Biochemist: The target is a bacterial MGMT family protein, possibly a single domain of it: MTRFHRAVYRLVRDIPRGQVVTYGQVAAILGWPRAARAVGQAMRHCPPDVPWHRVVNARGGISLRANVGSMLTQRLLLEQEGVRVRRGQISLDRHRWRGPRGSRRLDMKALARL

The starting minibinder has 82 residues: MSEEEREDERRKKRIVKELRKRLKKRAKKHVEKGKITKEQAEAAVDDGTRQMSAIQDLSRDPKSLFRKGLRFIDLYVAHLNQ

Where do they meet?

Structural biologist: Mainly along the target helix from Val68 to Gln80, with the target loop around Pro48 and Asp49 nearby. Binder helix 2 sets Asp47 and Gln51 beside target Gly69, while helix 3 covers target Leu72, Leu76 and Leu77. All structures and outcomes here are computed predictions, untested by experiment.

Biochemist: What happens with D47F/H79M in the binder?

Structural biologist: It ranks far worse than the start. Binder Asp47 originally hydrogen-bonds to the backbone of target Gly69, and binder His79 rests on target Val68. Phenylalanine cannot make that bond, but the variant has no reliable placement, and neither swap can be blamed alone.

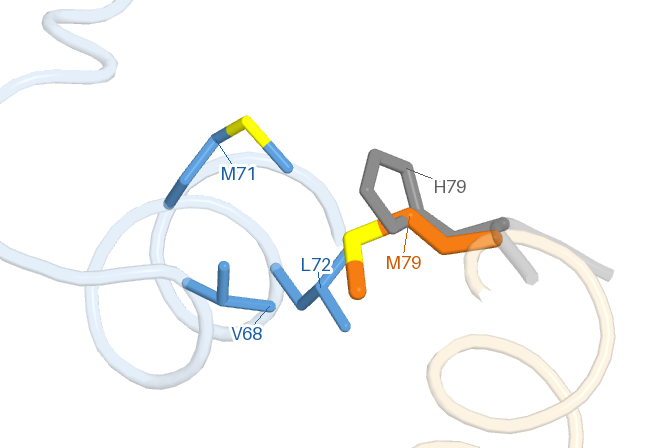
H79M is shown with target Val68, Met71 and Leu72, the old side chain gray, the new one orange and target residues blue. These views use one predicted model apiece and draw its polar contacts as dashes; only those that persist from model to model count as bonds in the text.

Biochemist: And Q51G/L75F?

Structural biologist: This pair is far inferior to the start by the score. Glycine removes a side chain that lies against target Gly69 and hydrogen-bonds to target Thr73, while phenylalanine adds bulk where binder Leu75 meets target Leu76. Either could spoil the fit, and the new docking is too uncertain to say which.

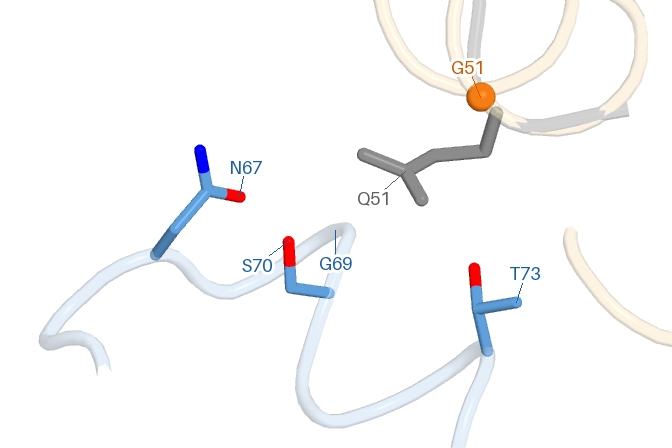
Q51G, laid onto the earlier design's pose, with target Asn67, Gly69, Ser70 and Thr73.

Biochemist: How does A54Y fare?

Structural biologist: It ranks higher and becomes the running best. On binder helix 2, Ala54 only grazes target Pro48, whereas tyrosine also brushes target Cys46, Trp52 and Arg65. The longer reach may help, though all these contacts are light.

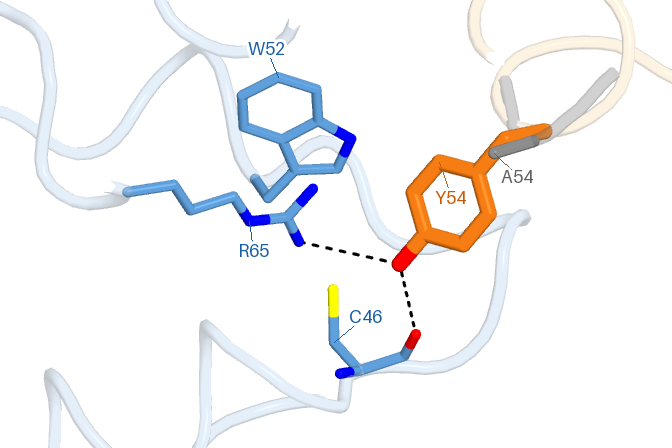
A54Y with target Cys46, Trp52 and Arg65.

Biochemist: What about adding S64I?

Structural biologist: That is predicted to be neutral, and it is not kept. Neither serine nor isoleucine at this helix 3 position makes lasting contact with the target. Binder Met52 settles against target Leu76, with no evident benefit.

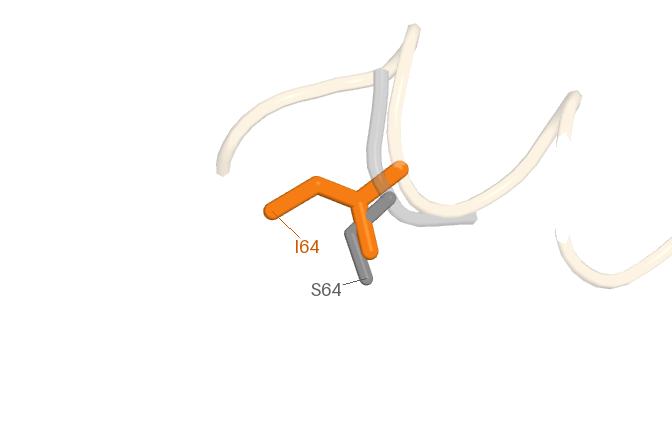
S64I, with no target residue close enough to draw.

Biochemist: And K68M?

Structural biologist: The variant is predicted to bind more tightly, so Met68 joins Tyr54 in the running best. On helix 3, lysine lies against target Leu76 and Leu77; methionine keeps both and adds target Gln80. An uncharged, flexible chain probably suits those leucines better. Binder Tyr54 also gains packing against target Pro48, as does binder Leu58 against target Leu77.

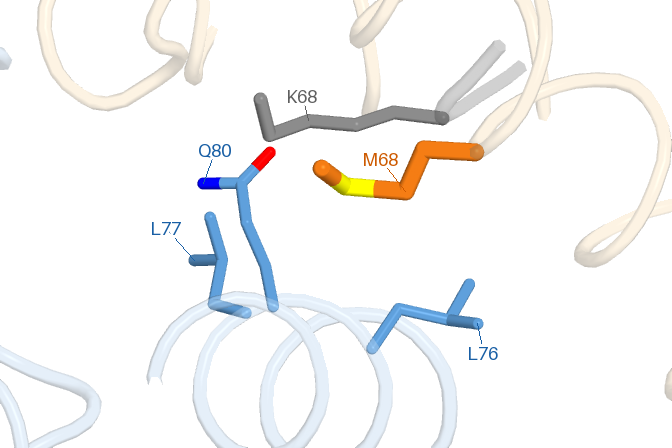
K68M with target Leu76, Leu77 and Gln80.

Biochemist: What does R60K/F72L do?

Structural biologist: It ranks far lower than the running best. Binder Phe72, on helix 3, spans target Gly69, Leu72 and Leu76, but leucine reaches only Leu72. In a binder loop, Lys60 sheds the arginine's like-charge approach to target Arg17. Contacts appear at target Gly69 and Ser70, while others disappear at target Cys46, Pro48 and Asp49. Losing the ring is a plausible cause, but the swaps are not separated.

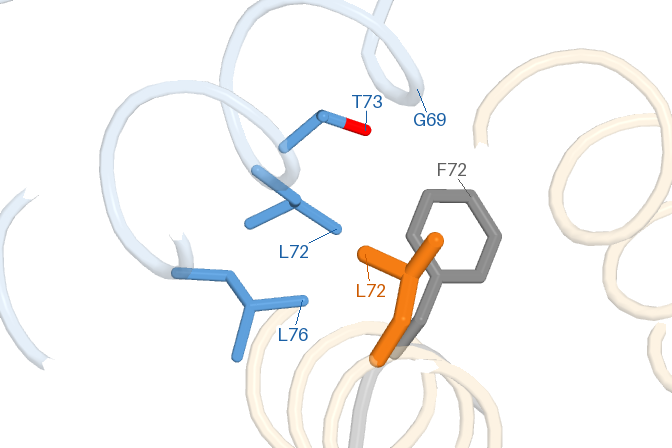
F72L with target Gly69, Leu72, Thr73 and Leu76.

Biochemist: And R71E?

Structural biologist: The swap is predicted to be deleterious. Binder Arg71, on helix 3, leans on target Leu76 and forms a salt bridge with target Glu79, despite target Arg75 nearby. Glutamate keeps only the leucine contact, and its negative charge may be repelled by Glu79.

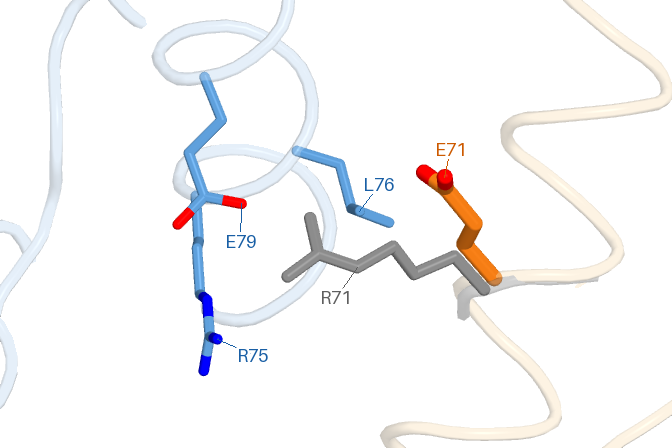
R71E with target Arg75, Leu76 and Glu79.

Biochemist: How about F72S?

Structural biologist: It ranks far worse, and the binder can no longer be placed with confidence. Small, polar serine cannot cover target Gly69, Leu72 and Leu76 as phenylalanine does, which suggests that the ring is a hydrophobic anchor.

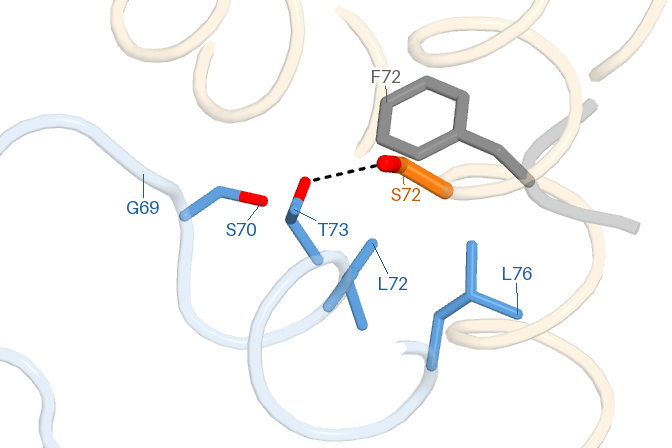
F72S with target Gly69, Ser70, Leu72, Thr73 and Leu76.

Biochemist: What comes of Y54A/S64I?

Structural biologist: Superior by the score, it becomes the running best, carrying Ala54, Ile64 and Met68. Binder Ile64 sits against target Gln80, which serine only skims. Alanine gives up tyrosine's hydrogen bond to the target Cys46 backbone and its packing with target Pro48 and Trp52, leaving a light touch on Pro48. Binder Leu58 leaves target Leu77, binder Met68 leaves target Gln80, and binder Arg60 is no longer close to target Arg17. Since S64I is neutral in the earlier setting, its value may depend on its neighbours, but neither swap earns sole credit.

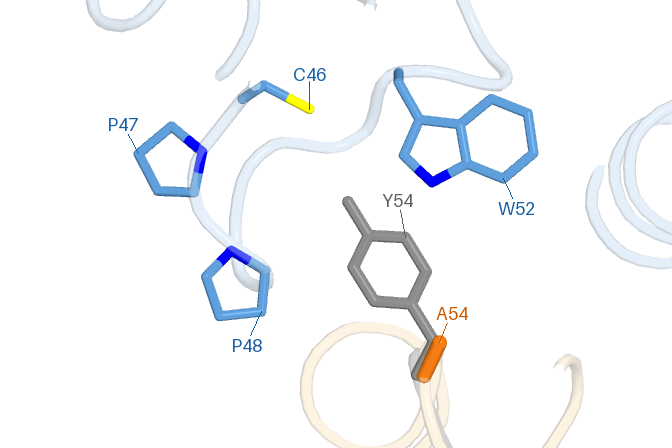
Y54A with target Cys46, Pro47, Pro48 and Trp52.

Biochemist: And Q51T?

Structural biologist: Weaker binding is predicted. Threonine preserves this helix 2 position's hydrogen bond to target Thr73 but loses the packing against target Gly69. Although binder Met52 now meets Thr73 too, glutamine's length seems to matter alongside its polar tip.

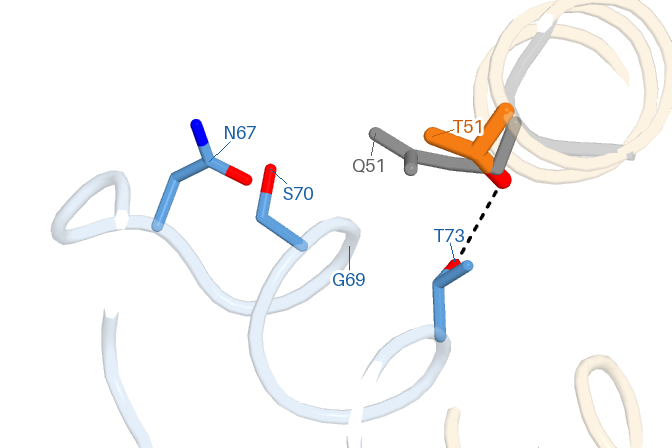
Q51T with target Asn67, Gly69, Ser70 and Thr73.

Biochemist: Where does K38E/R71K rank?

Structural biologist: About level with the running best, which stays. Binder position 38, on helix 2, has no persistent target contact with either residue. Binder Lys71 still meets target Leu76, but loses both the bridge to target Glu79 and the closeness to target Arg75. Those electrostatic changes may offset each other.

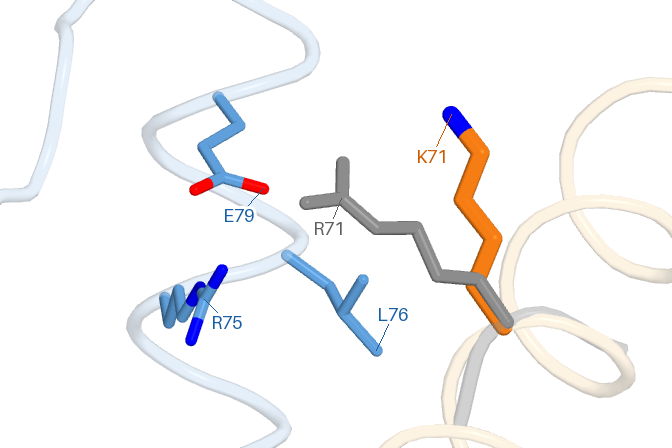
R71K with target Arg75, Leu76 and Glu79.

Biochemist: What about D47E?

Structural biologist: It is predicted to be neutral and is not carried forward. In the running best, binder Asp47 only brushes target Gly69. The longer glutamate makes fuller contact there, apparently too little to matter.

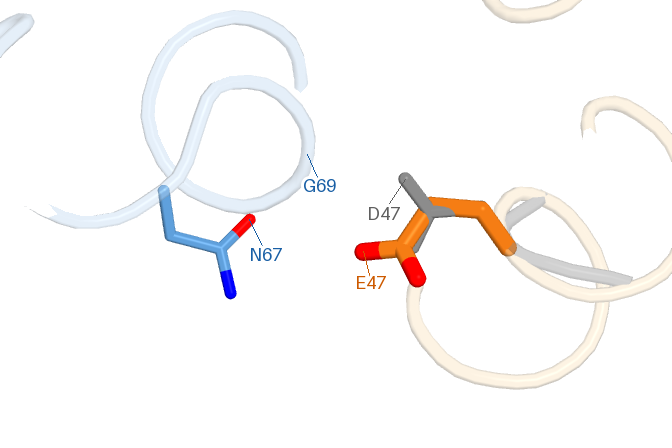
D47E with target Asn67 and Gly69.

Biochemist: And D57K?

Structural biologist: The ranking is essentially unchanged, so aspartate stays. Binder Asp57, on helix 2, lies against target Asp49, and lysine adds target Pro48. Reversing the charge beside an acid might be expected to help, but no salt bridge appears, and the contacts don't explain the tie.

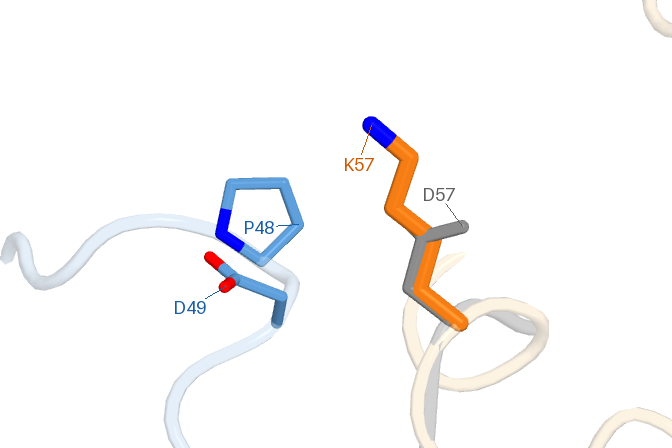
D57K with target Pro48 and Asp49.

Biochemist: How does A54G compare?

Structural biologist: It is inferior by the score. The light touch on target Pro48 disappears, and binder Leu58 loses target Asp49 and Pro51. Glycine may loosen helix 2 where it faces that target loop.

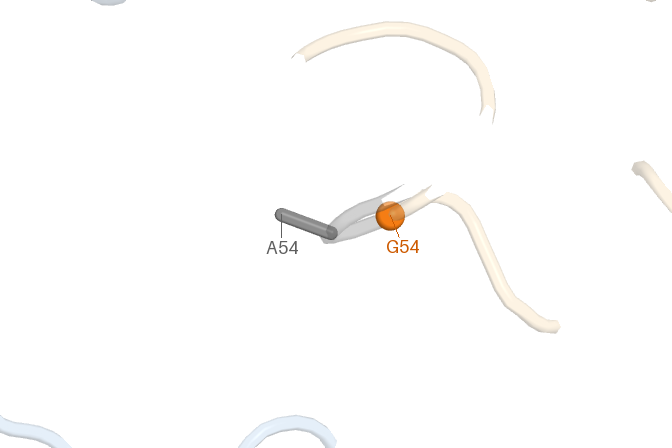
A54G, with no target residue near enough to draw.

Biochemist: And D47T/R71K?

Structural biologist: This variant ranks about the same, and neither swap is kept. Binder Thr47 grazes target Gly69 just as aspartate does. Binder Lys71 again holds target Leu76 without bridging to target Glu79, suggesting that the bridge is dispensable when the position stays positive.

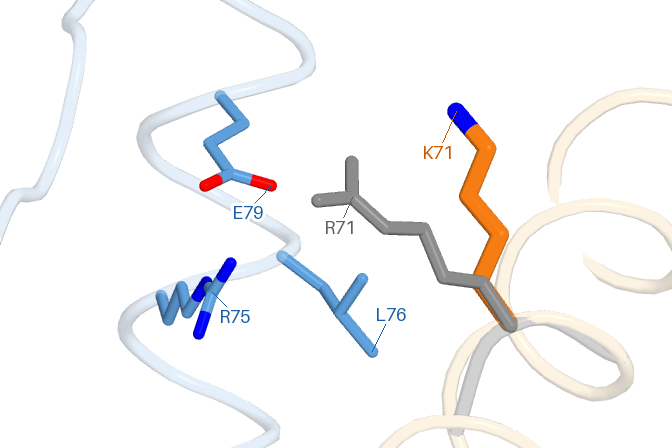
R71K beside target Arg75, Leu76 and Glu79.

Biochemist: What happens with I64L/F72S?

Structural biologist: The pair is predicted to be strongly deleterious. No trustworthy arrangement emerges, so whether binder Leu64 can take isoleucine's place against target Gln80 is unknown. Losing the ring over target Gly69, Leu72 and Leu76 could be enough, given how F72S fares alone.

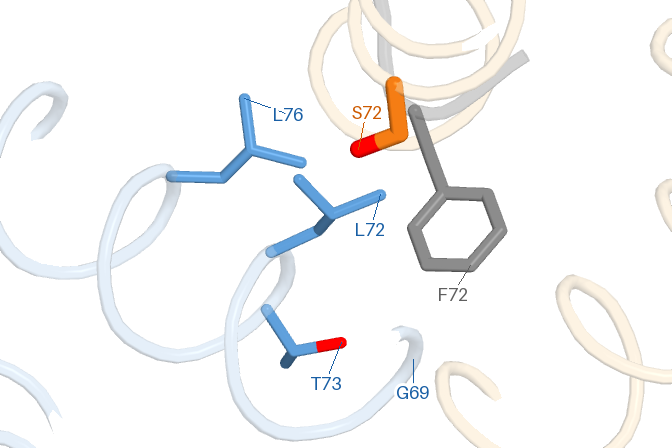
F72S, laid onto the earlier design's pose, with target Gly69, Leu72, Thr73 and Leu76.

Biochemist: And M68G?

Structural biologist: It ranks far lower. Methionine covers target Leu76 and Leu77, whereas glycine scarcely reaches target Leu76 and Gln80. Binder Ile64 also loses Gln80 and binder Leu75 loses Leu76, though binder Met52 moves against that leucine. Lost hydrophobic bulk and a less stable helix 3 could both contribute.

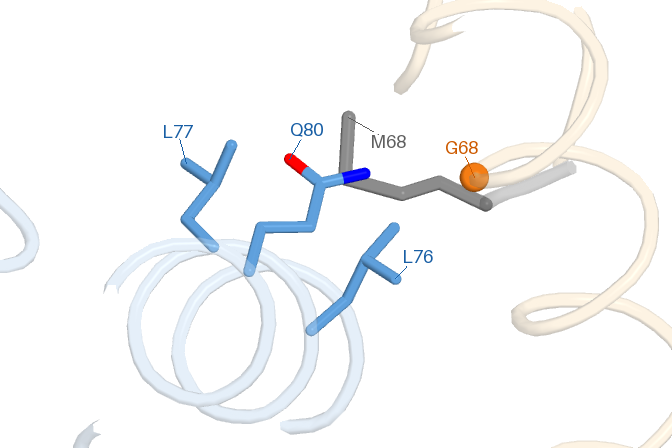
M68G with target Leu76, Leu77 and Gln80.

Biochemist: Which design is best overall?

Structural biologist: The one carrying S64I/K68M, which ranks far better than the start and has a confidently predicted interface: MSEEEREDERRKKRIVKELRKRLKKRAKKHVEKGKITKEQAEAAVDDGTRQMSAIQDLSRDPKILFRMGLRFIDLYVAHLNQ

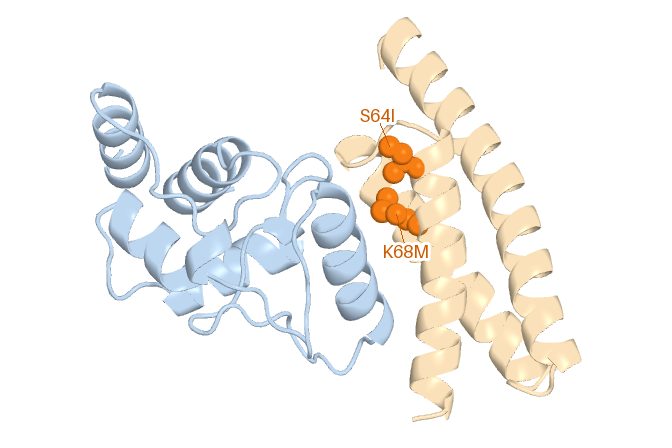
The whole final complex, with the target pale blue, the binder pale orange and the S64I/K68M side chains as orange spheres.

Biochemist: So what does this target want from a binder?

Structural biologist: The predictions favor hydrophobic cover for target Leu72, Leu76 and Leu77. On the binder, that means an aromatic ring at 72 and methionine at 68, supported by Ile55, Leu75 and Tyr76. At the edges, binder Ile64 meets target Gln80 and binder His79 meets target Val68. Binder Gln51 supplies a polar chain long enough to touch target Gly69 while bonding to target Thr73, and binder Asp57 and Leu58 rest on the target's Asp49 loop, with alanine sufficient at binder position 54.

The binder tolerates glutamate or threonine at 47, lysine at 57, and either arginine or lysine at 71. The predictions disfavor an acid at 71, a shorter side chain at 51, glycine at 54 or 68, and loss of the ring at 72.